Engineer: The target is a putative quinol monooxygenase from Phaeobacter, with this sequence: MQEAIIVTIKPIRETREAIISMLKEMIRKTQDFPGCLTARFLDSQDRKELVIFQVWDSSEALEAYLTWRAERGDFMQINDYIEEEQVFRTYSVLV

The starting binder is a nanobody of 113 residues: DVQLVESGGGLVQPGGSLRLSCAASESLSRIYLMAWYRQGPGEQRELVAVIGRGGRSTYADSVKGRFTISRDNAKNMVYLLMSNLRPEDTAVYYCNRLGPGPWGQGTQVTVSS

Predicted structure:
Amino acid sequence: MQEAIIVTIKPIRETREAIISMLKEMIRKTQDFPGCLTARFLDSQDRKELVIFQVWDSSEALEAYLTWRAERGDFMQINDYIEEEQVFRTYSVLV
Amino acid sequence: DVQLVESGGGLVQPGGSLRLSCAASESLSRIYLMAWYRQGPGEQRELVAVIGRGGRSTYADSVKGRFTISRDNAKNMVYLLMSNLRPEDTAVYYCNRLGPGPWGQGTQVTVSS
């Protein structure tokens, strides 16, 4: 079953451009990871919230991807650039 | 907001064992990865173990074979069973769902003769 993940990030204003640049590079790599169907990086209209939206061909593929990011230290790397905790939510794709 | 409360730390002799517990304020179901991290004196926080919703686990090389991560999704609990502890395992241990935060206060593990 296809799985979606939505990650919401509230960037620190003073370093917003740095985290955007960093996440753009990471999301480009995500698009090529086995099982990734879609990966998009979005900005809110008021520029206070960043959203990562991904669809995966299976929960196993998403799990492998997230484990790979964790092993690299990538989640810890962005910690200094956010005001609040990152919110992760997963969904089963219905259509 | 998910709140995560770590417990089970303490003072233990080298070669000893401890089981750490992590209680979550809401369901751990589905695809979220849960992890244990640790931070030793003067060190950066490092990943120790990861467990997926289906129970697949991954370990840092330094703890492989000695530590076991497990999760009970029905009870919203994550565990870290630590065996054959060494002085270099001394750290504050944190559980987290995979991401930069939030961090709880952690639980101190001290391995000392």

How does it sit on the target?

Analyst: The predictions do not settle on a placement for it. Every structure and binding effect here is computed from modelled complexes, not measured. Residues are numbered sequentially along each chain, without an antibody numbering scheme, and each variant is compared with the best design so far, the parent sequence.

Engineer: Compare the parent sequence with a variant that changes tyrosine 32 to arginine, in the binder's CDR1 loop. Which binds more tightly?

Analyst: The parent sequence is predicted to. Neither has a reliable pose, so there are no contacts to explain the difference.

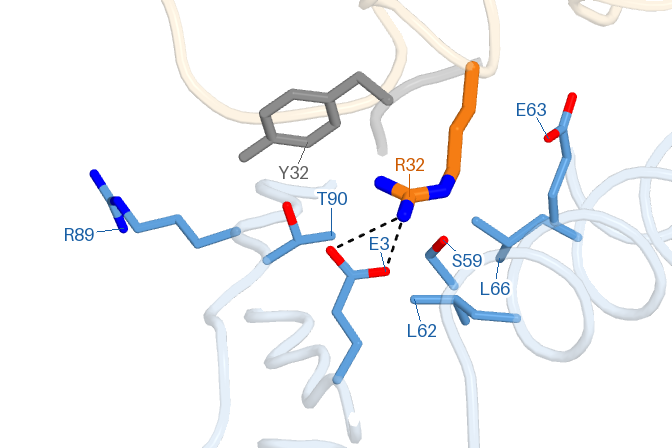
Tyrosine 32 to arginine, with the old side chain in gray, the new one in orange and target residues, including Glu63, Leu66 and Thr90, in blue. Dashes in these pictures mark polar contacts in a single prediction; the description keeps to bonds found in a majority of the models.

Engineer: Which direction does binding move with tyrosine 32 to isoleucine?

Analyst: Upward, in the prediction. The binder now takes a definite pose, with Ile32 resting against the target's Glu63, Leu66 and Thr90. A compact, branched hydrophobic side chain probably fits this meeting of helix and strand better than a broad tyrosine or a long, charged arginine. The mutation is carried forward.

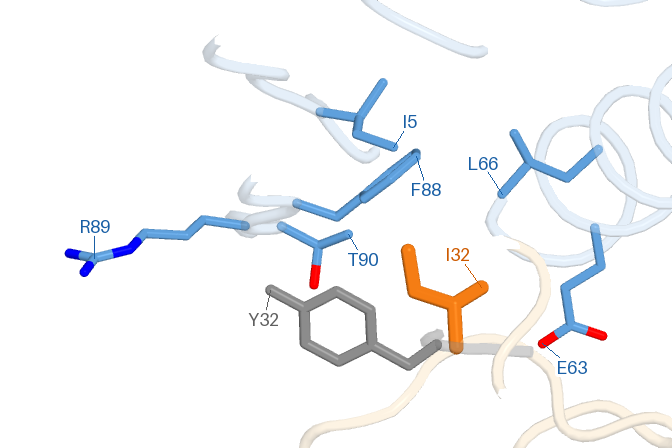
Tyrosine 32 to isoleucine, with target Glu63, Leu66, Phe88 and Thr90.

Engineer: True or false: arginine 53 to histidine, in CDR2, strengthens binding.

Analyst: False; predicted binding gets weaker. The binder's Arg53 forms a salt bridge with Glu3 on a target strand. Histidine is shorter and mostly neutral, and with it the whole pose becomes uncertain, so the loss cannot be pinned on that bridge alone. Arginine stays.

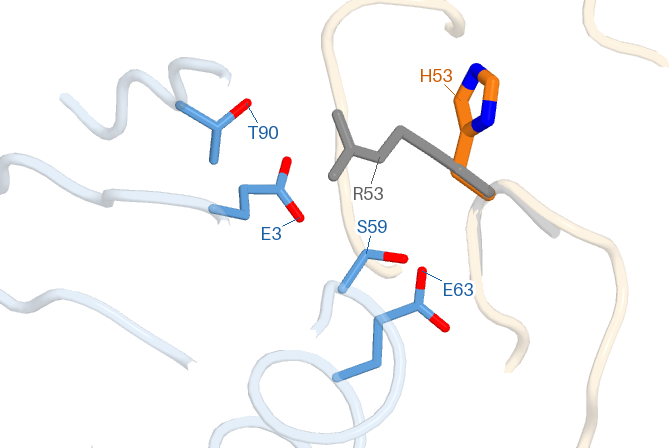
Arginine 53 to histidine, with the variant laid onto the earlier design's pose beside target Glu3, Ser59 and Glu63.

Engineer: What's the likely effect of glycine 99 to proline, in CDR3?

Analyst: Likely a gain in modelled binding. Glycine only grazes the target's Phe75, whereas proline nestles against its Leu66, Phe75 and Phe88. The binder's Arg97 also reaches target Phe88, while its Pro100 leaves target Asn79. The proline ring plausibly supplies nonpolar surface for this hydrophobic patch, and may stiffen the loop too. Pro99 joins the parent sequence.

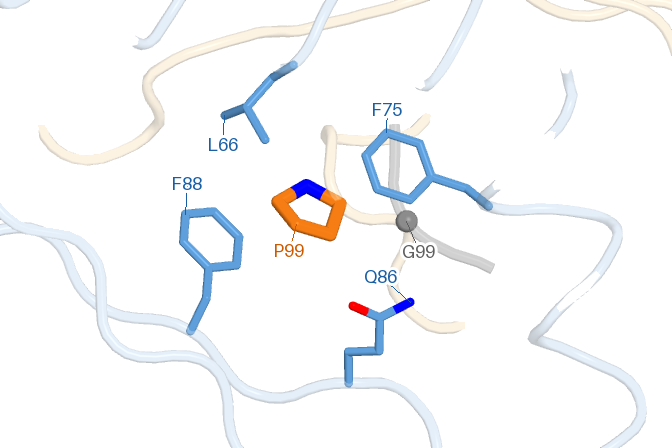
Glycine 99 to proline, with target Leu66, Phe75 and Phe88.

Engineer: Which binds more tightly, the arginine 53 to leucine variant or the parent sequence?

Analyst: The parent sequence, by prediction, so it stands. Its arginine has the salt bridge to target Glu3 and now a hydrogen bond to target Ser59. Leucine makes neither and just brushes target Glu63. A new salt bridge from binder Arg56 to that glutamate does not compensate. A greasy side chain seems poorly suited to such polar surroundings.

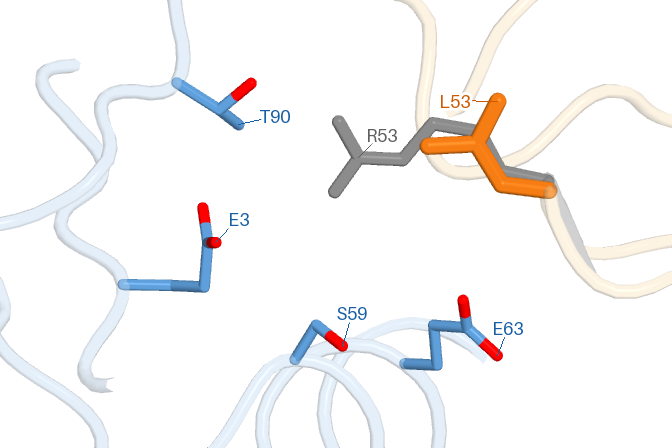
Arginine 53 to leucine, with target Glu3, Ser59 and Glu63.

Engineer: Which way does binding move with arginine 53 to glycine?

Analyst: Nowhere; the prediction stays about flat. The links to target Glu3 and Ser59 go, but the glycine backbone hydrogen-bonds to target Glu63. So the salt bridge appears dispensable, and histidine and leucine may suffer from bringing bulk without arginine's polar contacts. The parent sequence is unchanged.

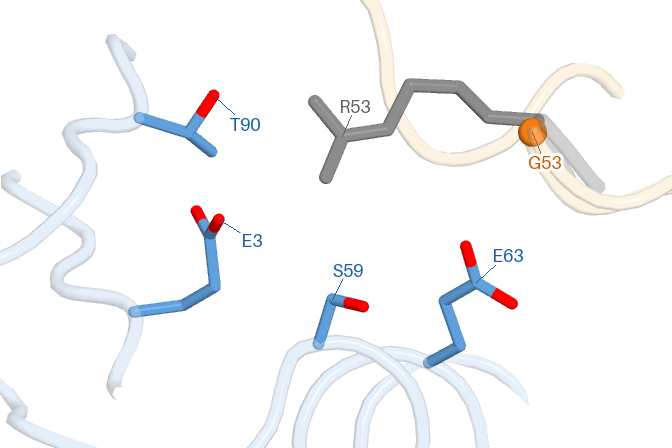
Arginine 53 to glycine, with target Glu3, Ser59 and Glu63.

Engineer: True or false: proline 102 to lysine, in CDR3, strengthens binding.

Analyst: True, computed binding improves, though the contacts do not show why. Proline lies against Glu85 in a target loop, while lysine finds no lasting partner. Binder Ile32 also loses target Thr90, and binder Arg53 its hydrogen bond to target Ser59. A positive charge near the glutamate might help at a distance, but that is conjecture. Lys102 is kept.

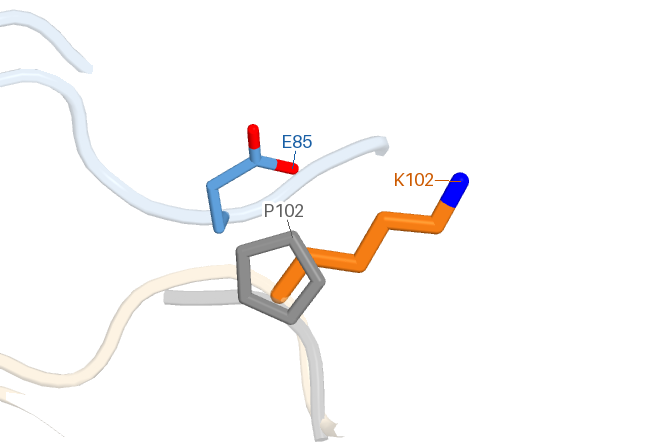
Proline 102 to lysine, with target Glu85.

Engineer: What should we expect from threonine 58 to lysine, in CDR2?

Analyst: Likely no real change in predicted binding. Threonine skims the target's Thr67 and Glu71, and lysine forms a salt bridge with the latter, while binder Leu98 loses contact with target Ala70. The two changes may cancel, or the bridge may be worth little, since charges must shed water to pair. The mutation is not adopted.

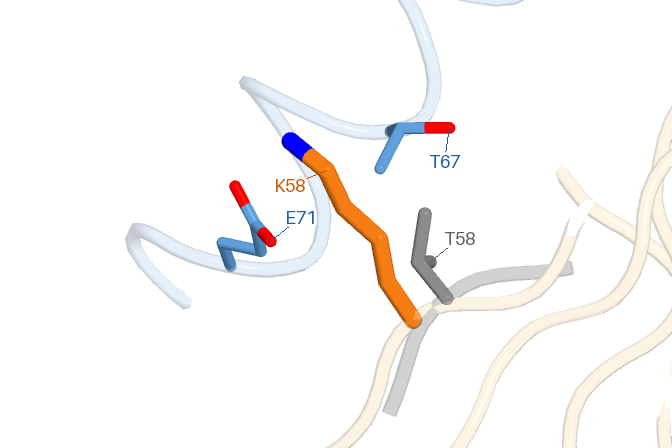
Threonine 58 to lysine, with target Thr67 and Glu71.

Engineer: Take arginine 53 to glycine again, now that the binder carries Lys102. Does the variant or the parent sequence bind more tightly?

Analyst: Neither; they look equivalent in the models. The salt bridge to target Glu3 disappears, and this time glycine makes only glancing contact with target Glu63. That strengthens the inference that the bridge is not essential. Arginine remains.

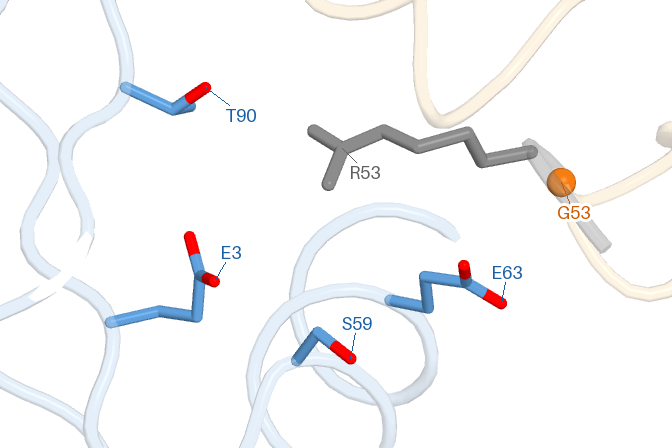
Arginine 53 to glycine in the Lys102 binder, with target Glu3, Ser59 and Glu63.

Engineer: Which direction does binding move with proline 99 to tryptophan, in CDR3?

Analyst: Downward, as modelled. Proline at this stage touches the target's Ile5, Leu66, Phe75 and Phe88. Tryptophan adds target Val7 and Ile52 but gives up Phe88. Nearby, binder Arg97 loses target Phe88 and binder Pro100 loses target Phe75, although binder Ile32 gains target Leu66, Phe88 and Thr90. The large ring seems to reach farther at the expense of the loop's fit on the two phenylalanines. Proline stays.

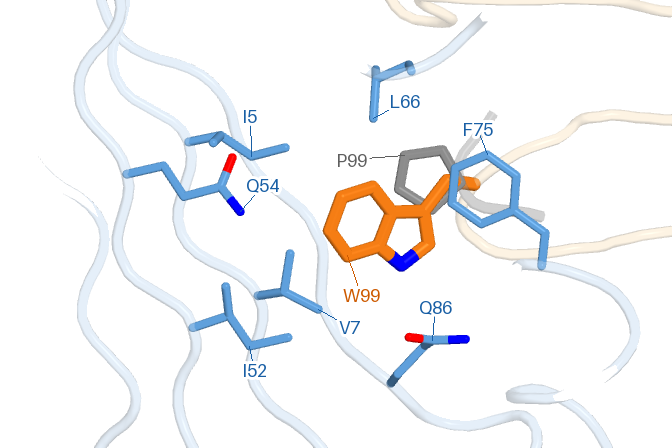
Proline 99 to tryptophan, with target Ile5, Val7, Ile52, Leu66 and Phe75.

Engineer: True or false: leucine 33 to arginine, in CDR1, strengthens binding.

Analyst: False; predicted binding gets much weaker. Leucine sits against the target's Glu63 and Leu66. Arginine keeps the first, drops the second and forms a salt bridge with target Glu3. The binder shifts: its Ile32 comes off target Leu62 and Glu63, and its Tyr37 off target Met76, while its Leu98 picks up target Leu66. A long, charged side chain probably disrupts packing that matters more than the new bridge. Leucine is retained.

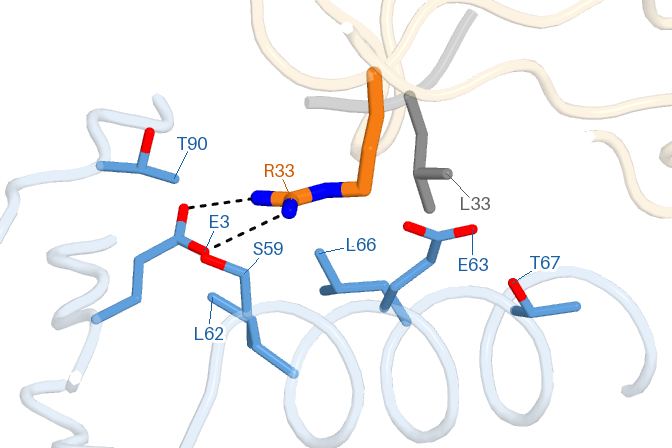
Leucine 33 to arginine, with target Glu3, Leu62, Glu63 and Leu66.

Engineer: What's the likely effect of glycine 52 to serine, in CDR2?

Analyst: Likely a loss in computed binding. Glycine hardly meets target Glu63, while serine presses against it and adds a hydrogen bond. But the pose moves. Binder Ile32 gains target Leu66, binder Val50 gains target Ala70, and binder Arg53 forms a salt bridge with target Glu63. Meanwhile the binder's Leu33, Arg45 and Leu47 lose the target's Glu63, Met76 and Ala70, respectively. There may be too little room for even a small side chain, and glycine stays.

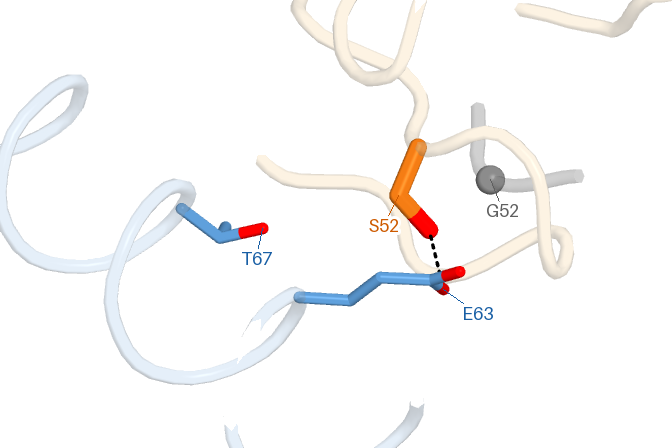
Glycine 52 to serine, with target Glu63 and Thr67.

Engineer: Compare proline 100 to glutamate, in CDR3, with the parent sequence. Which holds the target more tightly?

Analyst: The parent sequence is expected to, and it is kept. Both side chains lie against target Phe75, but in the variant binder Leu98 loses that ring. Binder Ile32 gains target Leu66 and Thr90, and binder Arg97 forms a salt bridge with target Glu85, without making up the difference. Proline may help shape the loop, and a negative charge may be unwelcome on this glutamate-rich face.

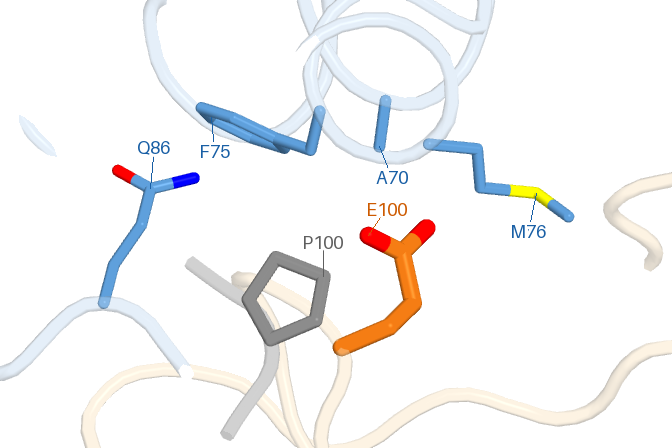
Proline 100 to glutamate, with target Ala70, Phe75 and Met76.

Engineer: Which way does binding go with glycine 54 to serine, in CDR2?

Analyst: Upward, according to the prediction. Glycine only brushes target Glu63, whereas serine hydrogen-bonds to it through both backbone and side chain, and the backbone of binder Arg53 joins in. Binder Ile32 gains target Leu66 and Thr90, while the binder's Leu33, Arg45 and Leu98 lose the target's Glu63, Met76 and Ala70, respectively. The loop appears to cradle the carboxylate with hydrogen-bond donors, without the shift in pose seen with serine at binder position 52. Ser54 is carried forward.

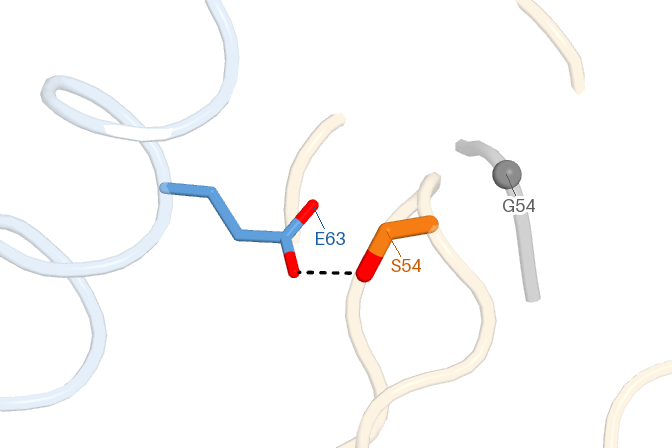
Glycine 54 to serine, with target Glu63.

Engineer: True or false: changing the binder's proline 99 to glycine, its starting residue, strengthens binding.

Analyst: False; modelled binding weakens. Proline's packing against target Phe75 and Phe88 dwindles to a faint touch on Phe75. Binder Leu98 picks up target Leu66 and Phe88, and binder Arg97 forms a salt bridge with target Glu85, but these apparently cannot replace it. With glycine and tryptophan both behind, proline seems to offer a suitable size and rigidity, and it stays.

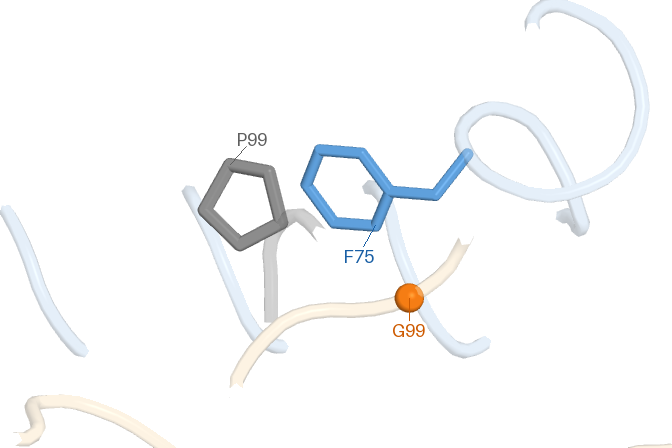
Proline 99 to glycine, with the old binder laid onto the new pose beside target Phe75.

Engineer: What's the likely effect of leucine 28 to isoleucine, in CDR1?

Analyst: Likely a gain in predicted binding. Neither side chain keeps a stable contact with the target. Elsewhere, binder Arg45 regains target Met76, and binder Lys102 settles against target Glu85. The effect is presumably indirect, perhaps through the shape of CDR1. The mutation is kept.

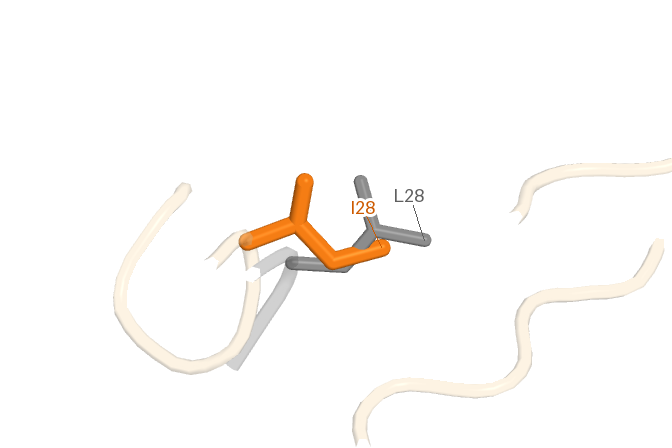
Leucine 28 to isoleucine, with no target residue near enough to be drawn.

Engineer: Which design comes out best overall?

Analyst: The one combining leucine 28 to isoleucine, tyrosine 32 to isoleucine, glycine 54 to serine, glycine 99 to proline and proline 102 to lysine. It is predicted to bind far better than the starting design, and its interface is modelled with confidence.

Its sequence is: DVQLVESGGGLVQPGGSLRLSCAASESISRIILMAWYRQGPGEQRELVAVIGRSGRSTYADSVKGRFTISRDNAKNMVYLLMSNLRPEDTAVYYCNRLPPGKWGQGTQVTVSS

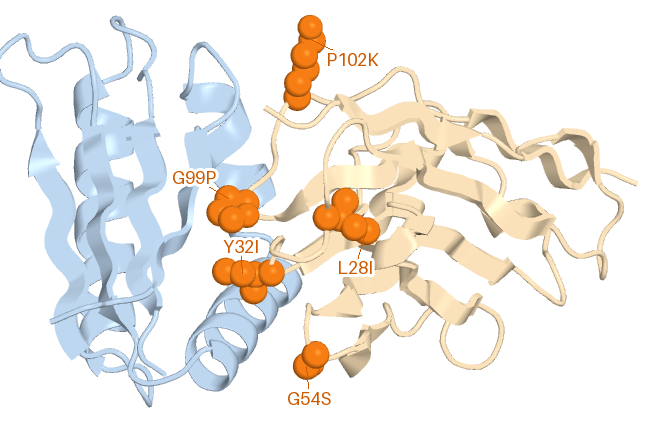
The whole final complex, with the target in pale blue, the binder in pale orange and the side chains that differ from the start as orange spheres.

Engineer: So what does this target want from a binder?

Analyst: The predictions favor compact hydrophobic side chains on its nonpolar surface. In CDR1, Ile32 covers the target's Leu62, Glu63, Leu66, Phe88 and Thr90, with binder Leu33 also on target Leu66. In CDR3, Leu98, Pro99 and Pro100 gather around target Phe75, with Pro99 also reaching target Phe88. The binder's framework adds Tyr37, Arg45 and Trp103 against target Met76, and Leu47 against target Ala70.

On the polar side, they favor a small hydrogen-bond donor at binder position 54, facing target Glu63, with glycine at binder position 52 and either arginine or glycine at 53. They also prefer the binder's Ile28 and Lys102, for less clear reasons.

They disfavor arginine at binder positions 32 and especially 33, histidine or leucine at 53, serine at 52, glycine or tryptophan at 99, and glutamate at 100. An added salt bridge or hydrogen bond is no guarantee of better predicted binding, so the better prospect is a polar contact that leaves the pose and its main hydrophobic packing in place.